# Minibinder variants against HupH

The target is hydrogenase expression protein HupH from Thermomonosporaceae.

Target sequence: MATRRVLHVLPVAVPPPARAAFAEQLPAEIVDDDVAVEFTAPADGPLNMIDSAYERTLSDVAVLAAATGAQADGYAAVVVNSMSDSGLGALRSRLDIPVVGACQASMALAGVLGHRIGVITMWPPWHALYPSAASAAGLADRLVSVRDIGVRPDSAALLTGREDEIFPVLLDTARAAIDEDDVHVLILGSTTMHQSHRYLAEHLPIPVINPGAAAHQLVQQLLRAGLTHSRRGHPSPARPNDEFLAHLHQGR

Starting minibinder: MKKERGEIMTEKEMIEYLKEQYPEKKKQLDYLIDMVEESGEDPEVDPSGFSDDELIARVLQAYIT

Predicted structure:
Amino acid sequence: MATRRVLHVLPVAVPPPARAAFAEQLPAEIVDDDVAVEFTAPADGPLNMIDSAYERTLSDVAVLAAATGAQADGYAAVVVNSMSDSGLGALRSRLDIPVVGACQASMALAGVLGHRIGVITMWPPWHALYPSAASAAGLADRLVSVRDIGVRPDSAALLTGREDEIFPVLLDTARAAIDEDDVHVLILGSTTMHQSHRYLAEHLPIPVINPGAAAHQLVQQLLRAGLTHSRRGHPSPARPNDEFLAHLHQGR
Amino acid sequence: MKKERGEIMTEKEMIEYLKEQYPEKKKQLDYLIDMVEESGEDPEVDPSGFSDDELIARVLQAYIT
């Protein structure tokens, strides 16, 4: 029986029975034997993709509201399961247990592996997410490439499990990032692009980071090392308003 | 119901089916229907390999980076 519960928080509302399906992002071999993975989601939040400051703000608050109680509920750690890193700083200011964001974790890992970091993402509206996470990781000057394949994430192929239809265009775009931008390390631009990870890793001469897995593995390392974010770097709120957050999480 | 699982349907028909199964997600799913309509394409899909919960998860992953 697992002894440590790790909570992955999705950036948008998902019905409770559907949440377990997101565990397919995490290959079984990267989940420690003494870790149980659980997924949660906000009660409400952005009505569309996180394409603007408006949706980013809604998602930040929704994720904060969904996960602010995680420590009191007995979770050992939280992963913000989105390259938007929604609510990451706010959760760290409120929680003592480790909180890791998919984009910041991927940037940090990439910085260990190479000097020139690239992101391959699905489509142009997502380009704006990655520079801020690179900056938060101290790596703004090392994010040298963000490219997309111009495929809507809600395309029929992706909705019905035909992800392999986009593998060739992902590969071509990744090769352009290597050849034209001199990328040393590639990050997949969404935690939901995990299906392409093995294909790209097998066909490219550089490391390819699956961001959901990278965030989960980082959080497990923090737990094993007895590490968490610095309270000095993430000051607590003077007067938390958890009642307000509870109203938002109840779908007000 | 008019559309049963396990048969070929259009992308829009699949999302409408999911609206019936998950009425609390109407706002999000209406947005996706609008996106399909704006694309000018409504291709056929085969949802037969997925439970309703798996299918709604795949549809909602479109919102997730």

All structures and binding outcomes here are computed predictions, with no measured affinities behind them.

## Trial 1: K27L

K27L is predicted to bind more weakly than the starting design. Binder K27, in helix 2, rests against target L47. Leucine might seem a natural partner for another leucine, but the variant cannot be placed reliably on the target. Lysine may suit this spot because its aliphatic stem can cover L47 while its charged tip stays in water. The starting design remains the current lead.

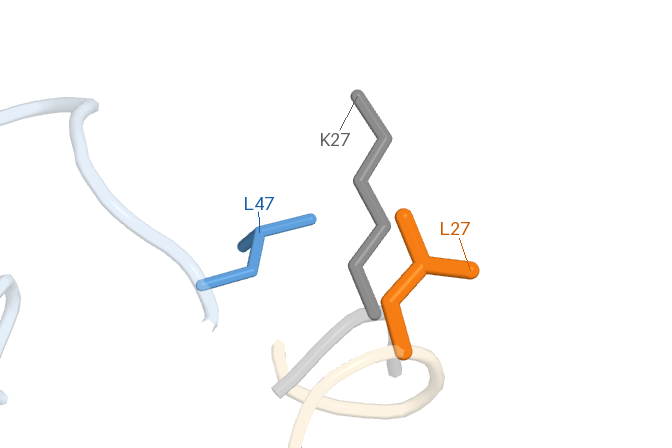
K27L beside target L47, with the old side chain in gray, the new one in orange and target residues in blue. In every panel, a dashed line is a polar contact in that particular model; some don't hold up in repeat predictions, and the text doesn't count them.

## Trial 2: L32P+F50N+L55V

With L32P+F50N+L55V, predicted binding is far weaker. In the current lead, loop residue F50 lies against target T160, while L32 in helix 2 and L55 in helix 3 only graze target D154 and L159, respectively. The variant gives no dependable complex. Proline could break helix 2, and the other mutations remove hydrophobic bulk, but their effects cannot be separated. None is kept.

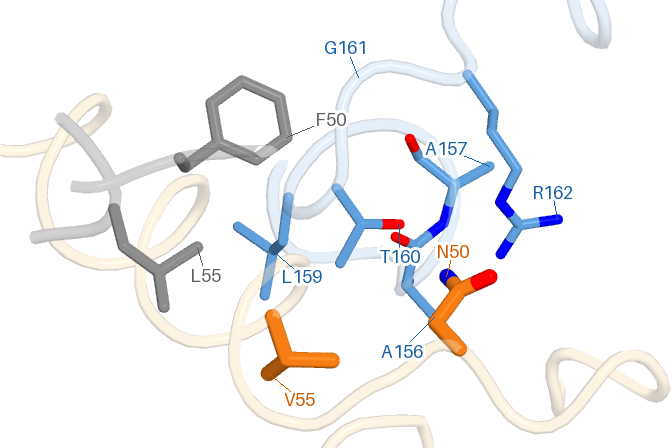
F50N and L55V overlaid on the earlier design's pose, near target A156, L159 and T160.

## Trial 3: I64H

I64H comes out behind in the prediction. Binder I64, in the C-terminal tail, nestles among target L10, P11, V12, F22 and T192, and its backbone hydrogen-bonds to target S190. With histidine, the binding mode becomes uncertain. A flat, polar ring is probably a poor substitute for a branched hydrocarbon in this largely nonpolar pocket, and isoleucine stays.

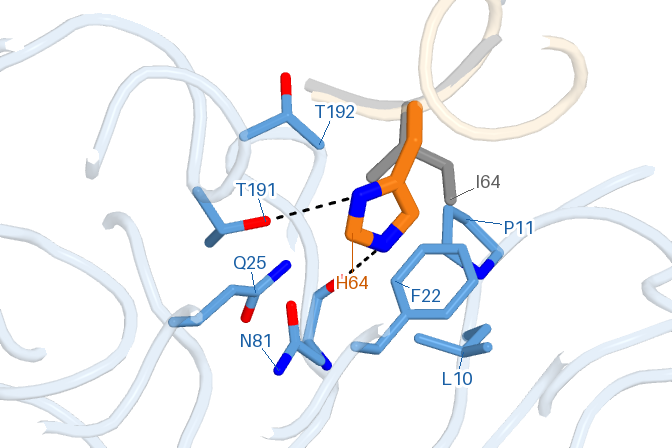
I64H among target L10, P11, F22 and T192.

## Trial 4: S39R+A62R+Y63R

S39R+A62R+Y63R is predicted to be very harmful. At the end of binder helix 3, A62 fits against target P153 and D154. Its neighbor Y63 contacts target V12, L47 and N48 and hydrogen-bonds to the L47 backbone. Binder S39, in helix 2, just brushes target R152.

The variant has no trustworthy placement and is dropped. Arginine could crowd position 62, sacrifice aromatic packing at 63, or repel target R152 from position 39, and any of these might contribute.

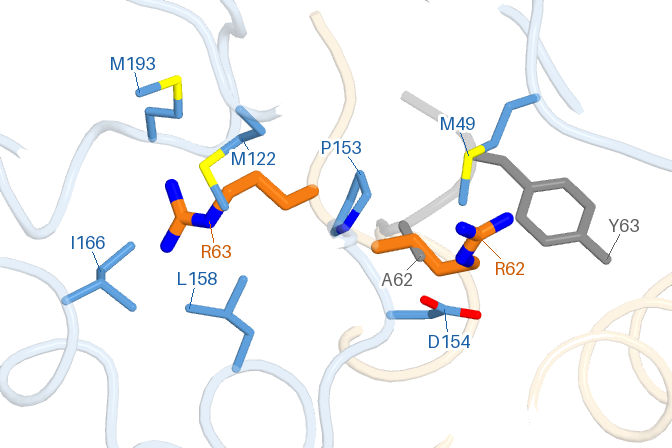
Y63R and A62R superimposed on the earlier design's pose, with target M49, P153, D154 and L158.

## Trial 5: S39V+L55F+R58L

S39V+L55F+R58L is predicted to bind much more weakly. Binder R58, in helix 3, forms salt bridges with target E24 and E163 and leans on target L159. Binder S39 and L55 make only glancing contacts. No convincing complex emerges for the variant. Leucine cannot maintain the salt bridges, but a bulky ring at 55 or a β-branched valine in helix 2 could also be responsible. The current lead is unchanged.

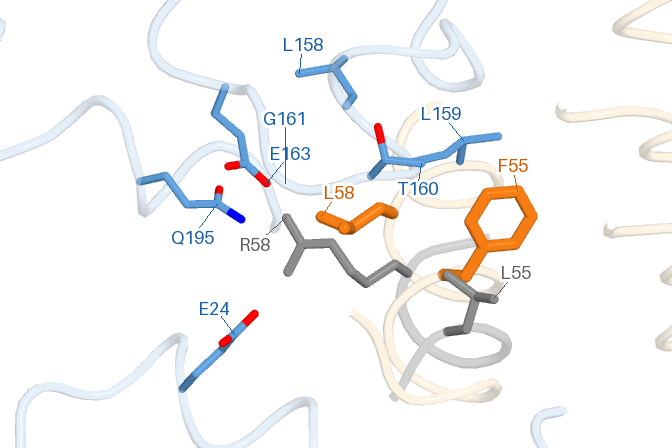
R58L and L55F laid onto the earlier design's pose, near target E24, L159 and E163.

## Trial 6: L32A

L32A comes out ahead in the prediction. The leucine in binder helix 2 only skims target D154, and alanine makes no persistent target contact, so the benefit appears indirect. Binder K27 gains a salt bridge to target D44, and binder Y31 gains packing against target L47 and a hydrogen bond to N48. Meanwhile, binder K25 leaves target A13 and V14, and binder R58 loses its bridge to target E24.

A smaller side chain with a strong helical preference may let helix 2 settle more favorably against the target. L32A is carried forward in the current lead.

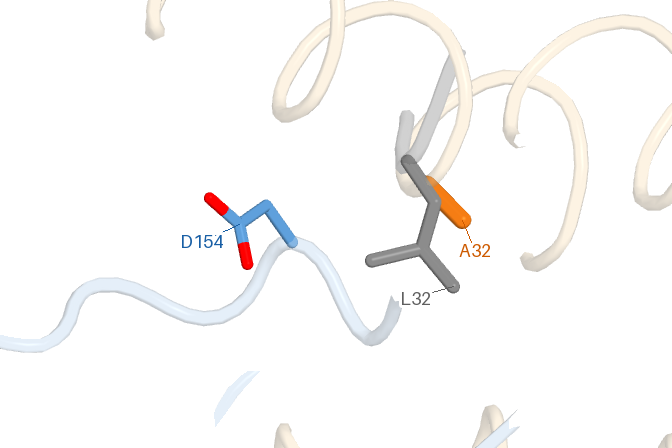
L32A next to target D154.

## Trial 7: E38W+P47V

Predicted binding is much weaker for E38W+P47V. Binder E38, in helix 2, lightly touches target R152, while the binder's loop residue P47 has no lasting target contact. Neither replacement engages the target steadily.

Elsewhere, binder E11 gains a salt bridge to target R152 and binder Y63 reaches target M49, but the K27 and Y31 contacts acquired with L32A disappear. This suggests a shift in how helix 2 sits, whether from the added bulk or the lost proline constraint. Both mutations are discarded.

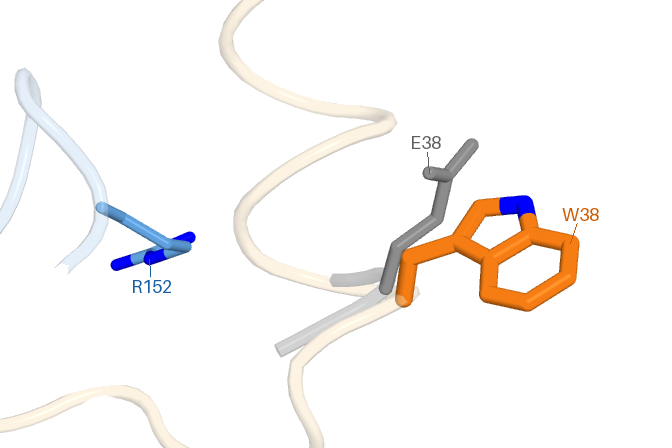
E38W with target R152.

## Trial 8: Y31H+A57Q

Y31H+A57Q comes out far behind in the prediction. Binder Y31, in helix 2, lies across target L47 and N48 and hydrogen-bonds to N48. Binder A57, in helix 3, sits just within reach of target A18, A21 and F22. The variant's position on the target is unresolved. Histidine may be too short to reproduce the tyrosine's interactions, and glutamine may be too large for the space at 57. Neither is retained.

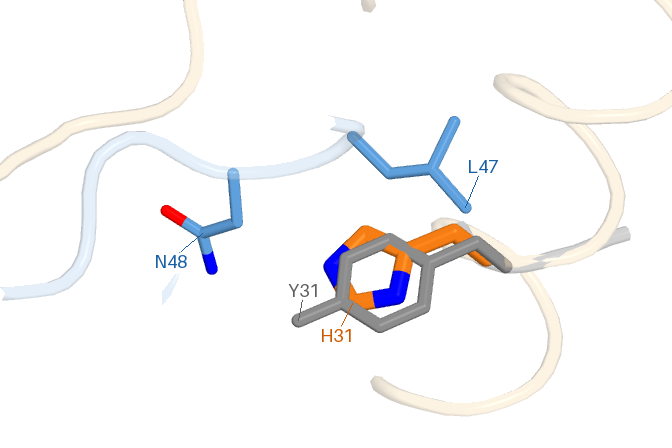
Y31H overlaid on the earlier design's pose, beside target L47 and N48.

## Trial 9: D46L+Q61L

D46L+Q61L is predicted to be strongly harmful. Binder Q61, in helix 3, contacts target F22 and T192, with a backbone hydrogen bond to T192. The binder's loop residue D46 scarcely meets target T160. There is no reliable model of the new contacts. Leucine could fit poorly at 61, or losing the aspartate could unsettle the loop, so the cause stays open. The L32A design remains the current lead.

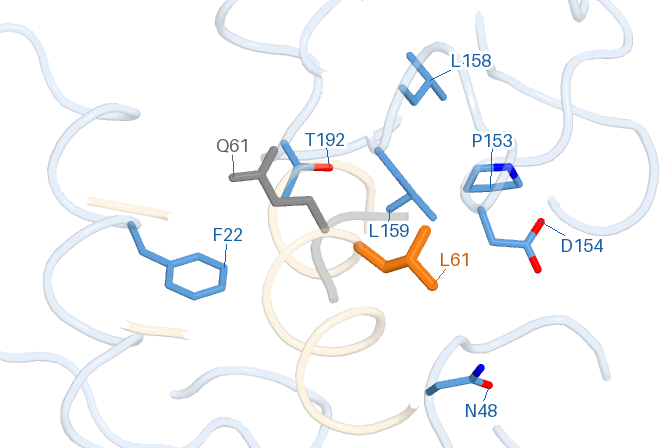
Q61L with target F22, L158 and T192.

## Trial 10: M14L+K25Q

M14L+K25Q is predicted to bind more tightly. Binder position 14, in helix 1, touches target L159 both before and after, and loop position 25 likewise stays against target P15. The contacts therefore do not explain the gain. Leucine is less flexible than methionine and glutamine removes a positive charge, but neither can be credited alone. Both join L32A in the current lead.

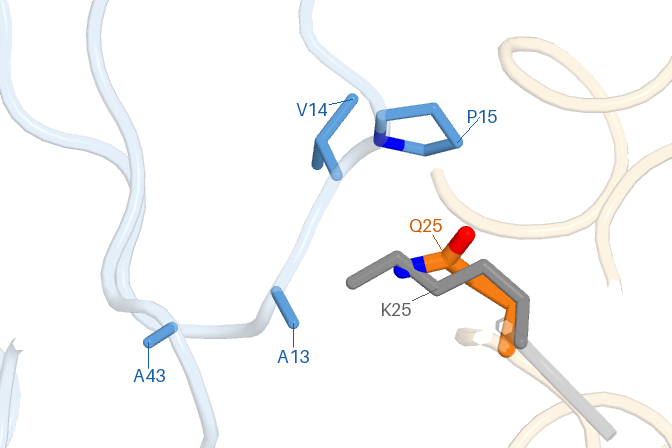
K25Q near target A13, V14 and P15.

## Trial 11: E24W+Q61T

For E24W+Q61T, predicted binding is weaker. The binder's loop residue E24 has no stable target contact, and tryptophan merely grazes target P15, P16 and D44. At binder position 61, threonine trades target F22 for L158 while keeping the packing and backbone hydrogen bond to T192.

Binder Y63 picks up target M49, but binder K27 loses its salt bridge, and Y31 loses its packing on target L47 and its hydrogen bond to N48. The same losses appear in trial 7, so helix 2 may again be displaced. The pair is set aside.

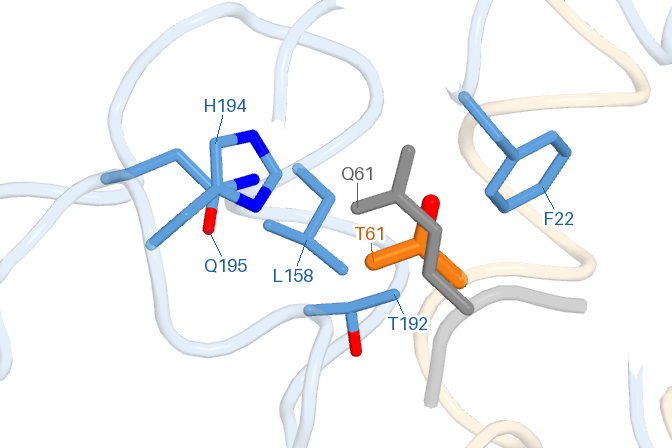
Q61T amid target F22, L158 and T192.

## Trial 12: Y22A+Q61M+A62D

Y22A+Q61M+A62D is predicted to bind far more weakly. In the current lead, loop residue Y22 covers target P15, binder Q61 meets target F22 and T192, and binder A62 abuts target P153. The variant finds no well-defined binding mode and is not kept. Alanine removes a ring well suited to packing on proline, methionine removes an amide, and aspartate would put a negative charge close to target D154. Each is a plausible cost.

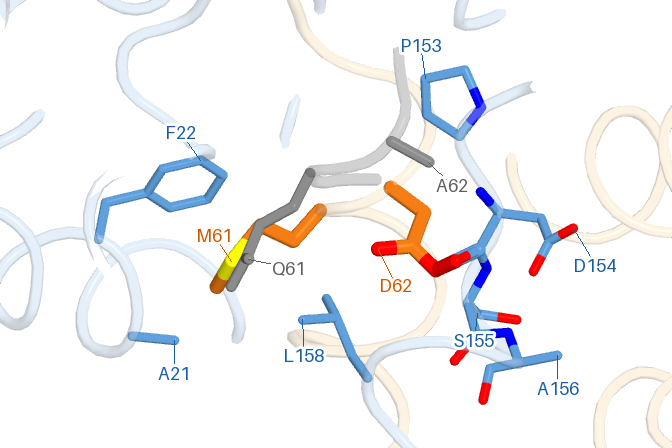
A62D and Q61M with target F22, P153, D154 and S155.

## Trial 13: T65M

T65M is predicted to be harmless, leaving binding about the same. The binder's terminal T65 hydrogen-bonds to target S82 and the backbone of M83 and S84, and packs against M83, W126 and L129. Methionine gives up those hydrogen bonds and a backbone bond to target S190. It keeps the packing, adds target I50, and preserves the main-chain pairing with target M83 and T191.

Binder I64 also gains target L10, while binder K27, Q28 and Y63 lose interactions with target D44, A13 and M49, respectively. Extra nonpolar contact may roughly offset the losses. The current lead keeps threonine.

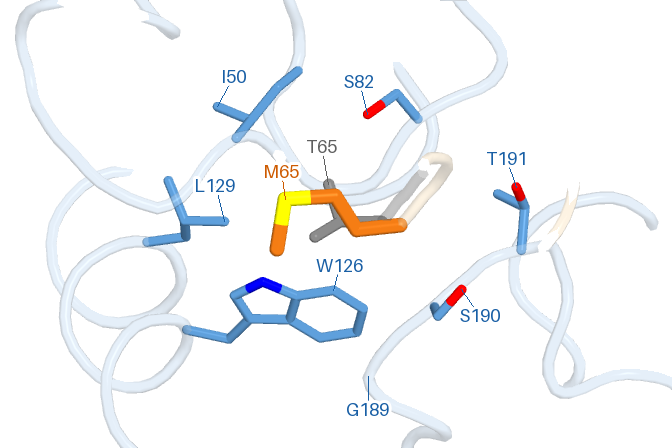
T65M surrounded by target I50, S82, W126 and L129.

## Trial 14: E11V+Q61T+T65V

With E11V+Q61T+T65V, predicted binding is stronger. Binder position 11, in helix 1, moves from target L159 to A156, and binder I15 now meets L159. Threonine at 61 again exchanges target F22 for L158. Valine at 65 lacks threonine's hydroxyl but packs against target I50, W126, L129 and S190, keeping its backbone bonds to M83, T191 and S190.

Helix 2 adjusts too: binder K27 swaps its target D44 bridge for packing on L47, binder Y31 moves from target L47 to M49, and binder Q28 stops packing against target A13.

Better hydrophobic fit is a reasonable reading, though no mutation is isolated. Q61T also appears in the variant that falls behind in trial 11, so its own effect is unclear. All three mutations enter the current lead.

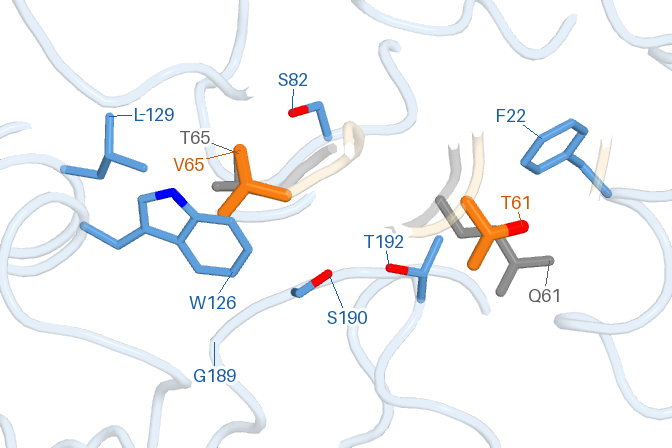
T65V and Q61T with target F22, W126, L129, S190 and T192.

## Trial 15: V11E+A62V+V65M

V11E+A62V+V65M comes out behind in the prediction. Glutamate at binder position 11 keeps target A156 and adds a hydrogen bond to S155. Valine at 62 holds target P153 and S155 but loses D154. Methionine at 65 exchanges target I50 and S190 for packing on M83, S84 and Y130, and loses the backbone bond to S190.

Binder R58 gains packing on target L158, but binder I15, Y31 and V59 lose interactions with target L159, M49 and S155, respectively. The larger side chains may nudge the binder out of its close fit. Methionine is tolerated in trial 13, although there it replaces threonine, so the cost cannot be assigned. None of these mutations is kept.

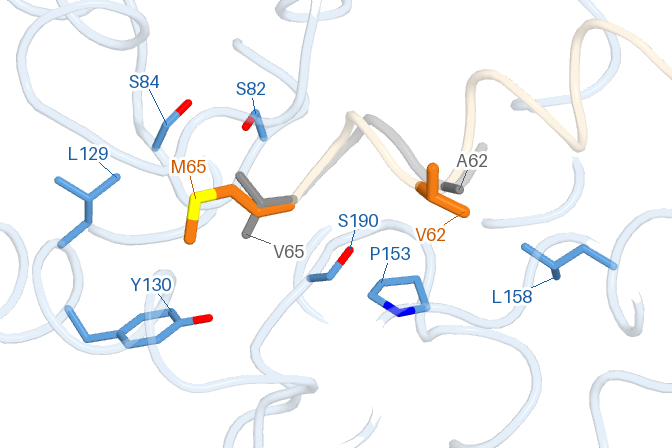
V65M and A62V with target S84, L129, Y130, P153 and S190.

## The best design

The trial 14 design is the best overall. It carries E11V+M14L+K25Q+L32A+Q61T+T65V, has a confidently modelled interface, and is predicted to bind far more tightly than the start.

Final sequence: MKKERGEIMTVKELIEYLKEQYPEQKKQLDYAIDMVEESGEDPEVDPSGFSDDELIARVLTAYIV

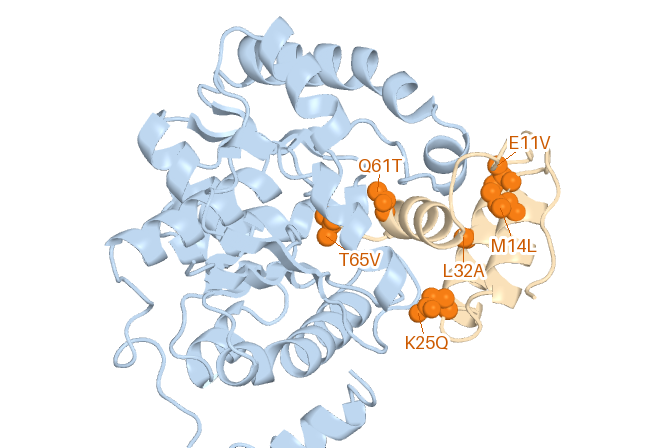
The whole final complex, with the target in pale blue, the binder in pale orange and side chains that differ from the start as orange spheres.

## What HupH wants from a binder

The predictions favor an interface built on binder helix 3 and the tail, whose backbone hydrogen-bonds to target M83 and S190 through T192. Isoleucine at 64 suits the pocket around target L10, P11 and F22 better than histidine does. Position 65, facing target W126 and L129, accepts threonine or methionine and is valine in the best design. That design also has small alanines at 57 and 62, threonine at 61 and arginine at 58, although these positions are only tested in combinations.

On one flank, the favored binders lay Y31, Y63 and K27 against target L47 to M49, with lysine preferred over leucine at 27. Alanine is preferred over leucine at 32, despite making no steady contact. On the other flank, aliphatic side chains at 11, 14, 15 and 59 cover target A156 and L159. Binder Y22 adds packing against target P15.

The predictions disfavor combinations that put bulk or charge at 62, replace the contacting tyrosines or R58, introduce proline into helix 2, or alter the binder loop at 46, 47 or 50. Added hydrophobicity alone is no reliable guide, since several such variants fall behind. The models appear to favor compact side chains that let the helices and tail sit close to the target.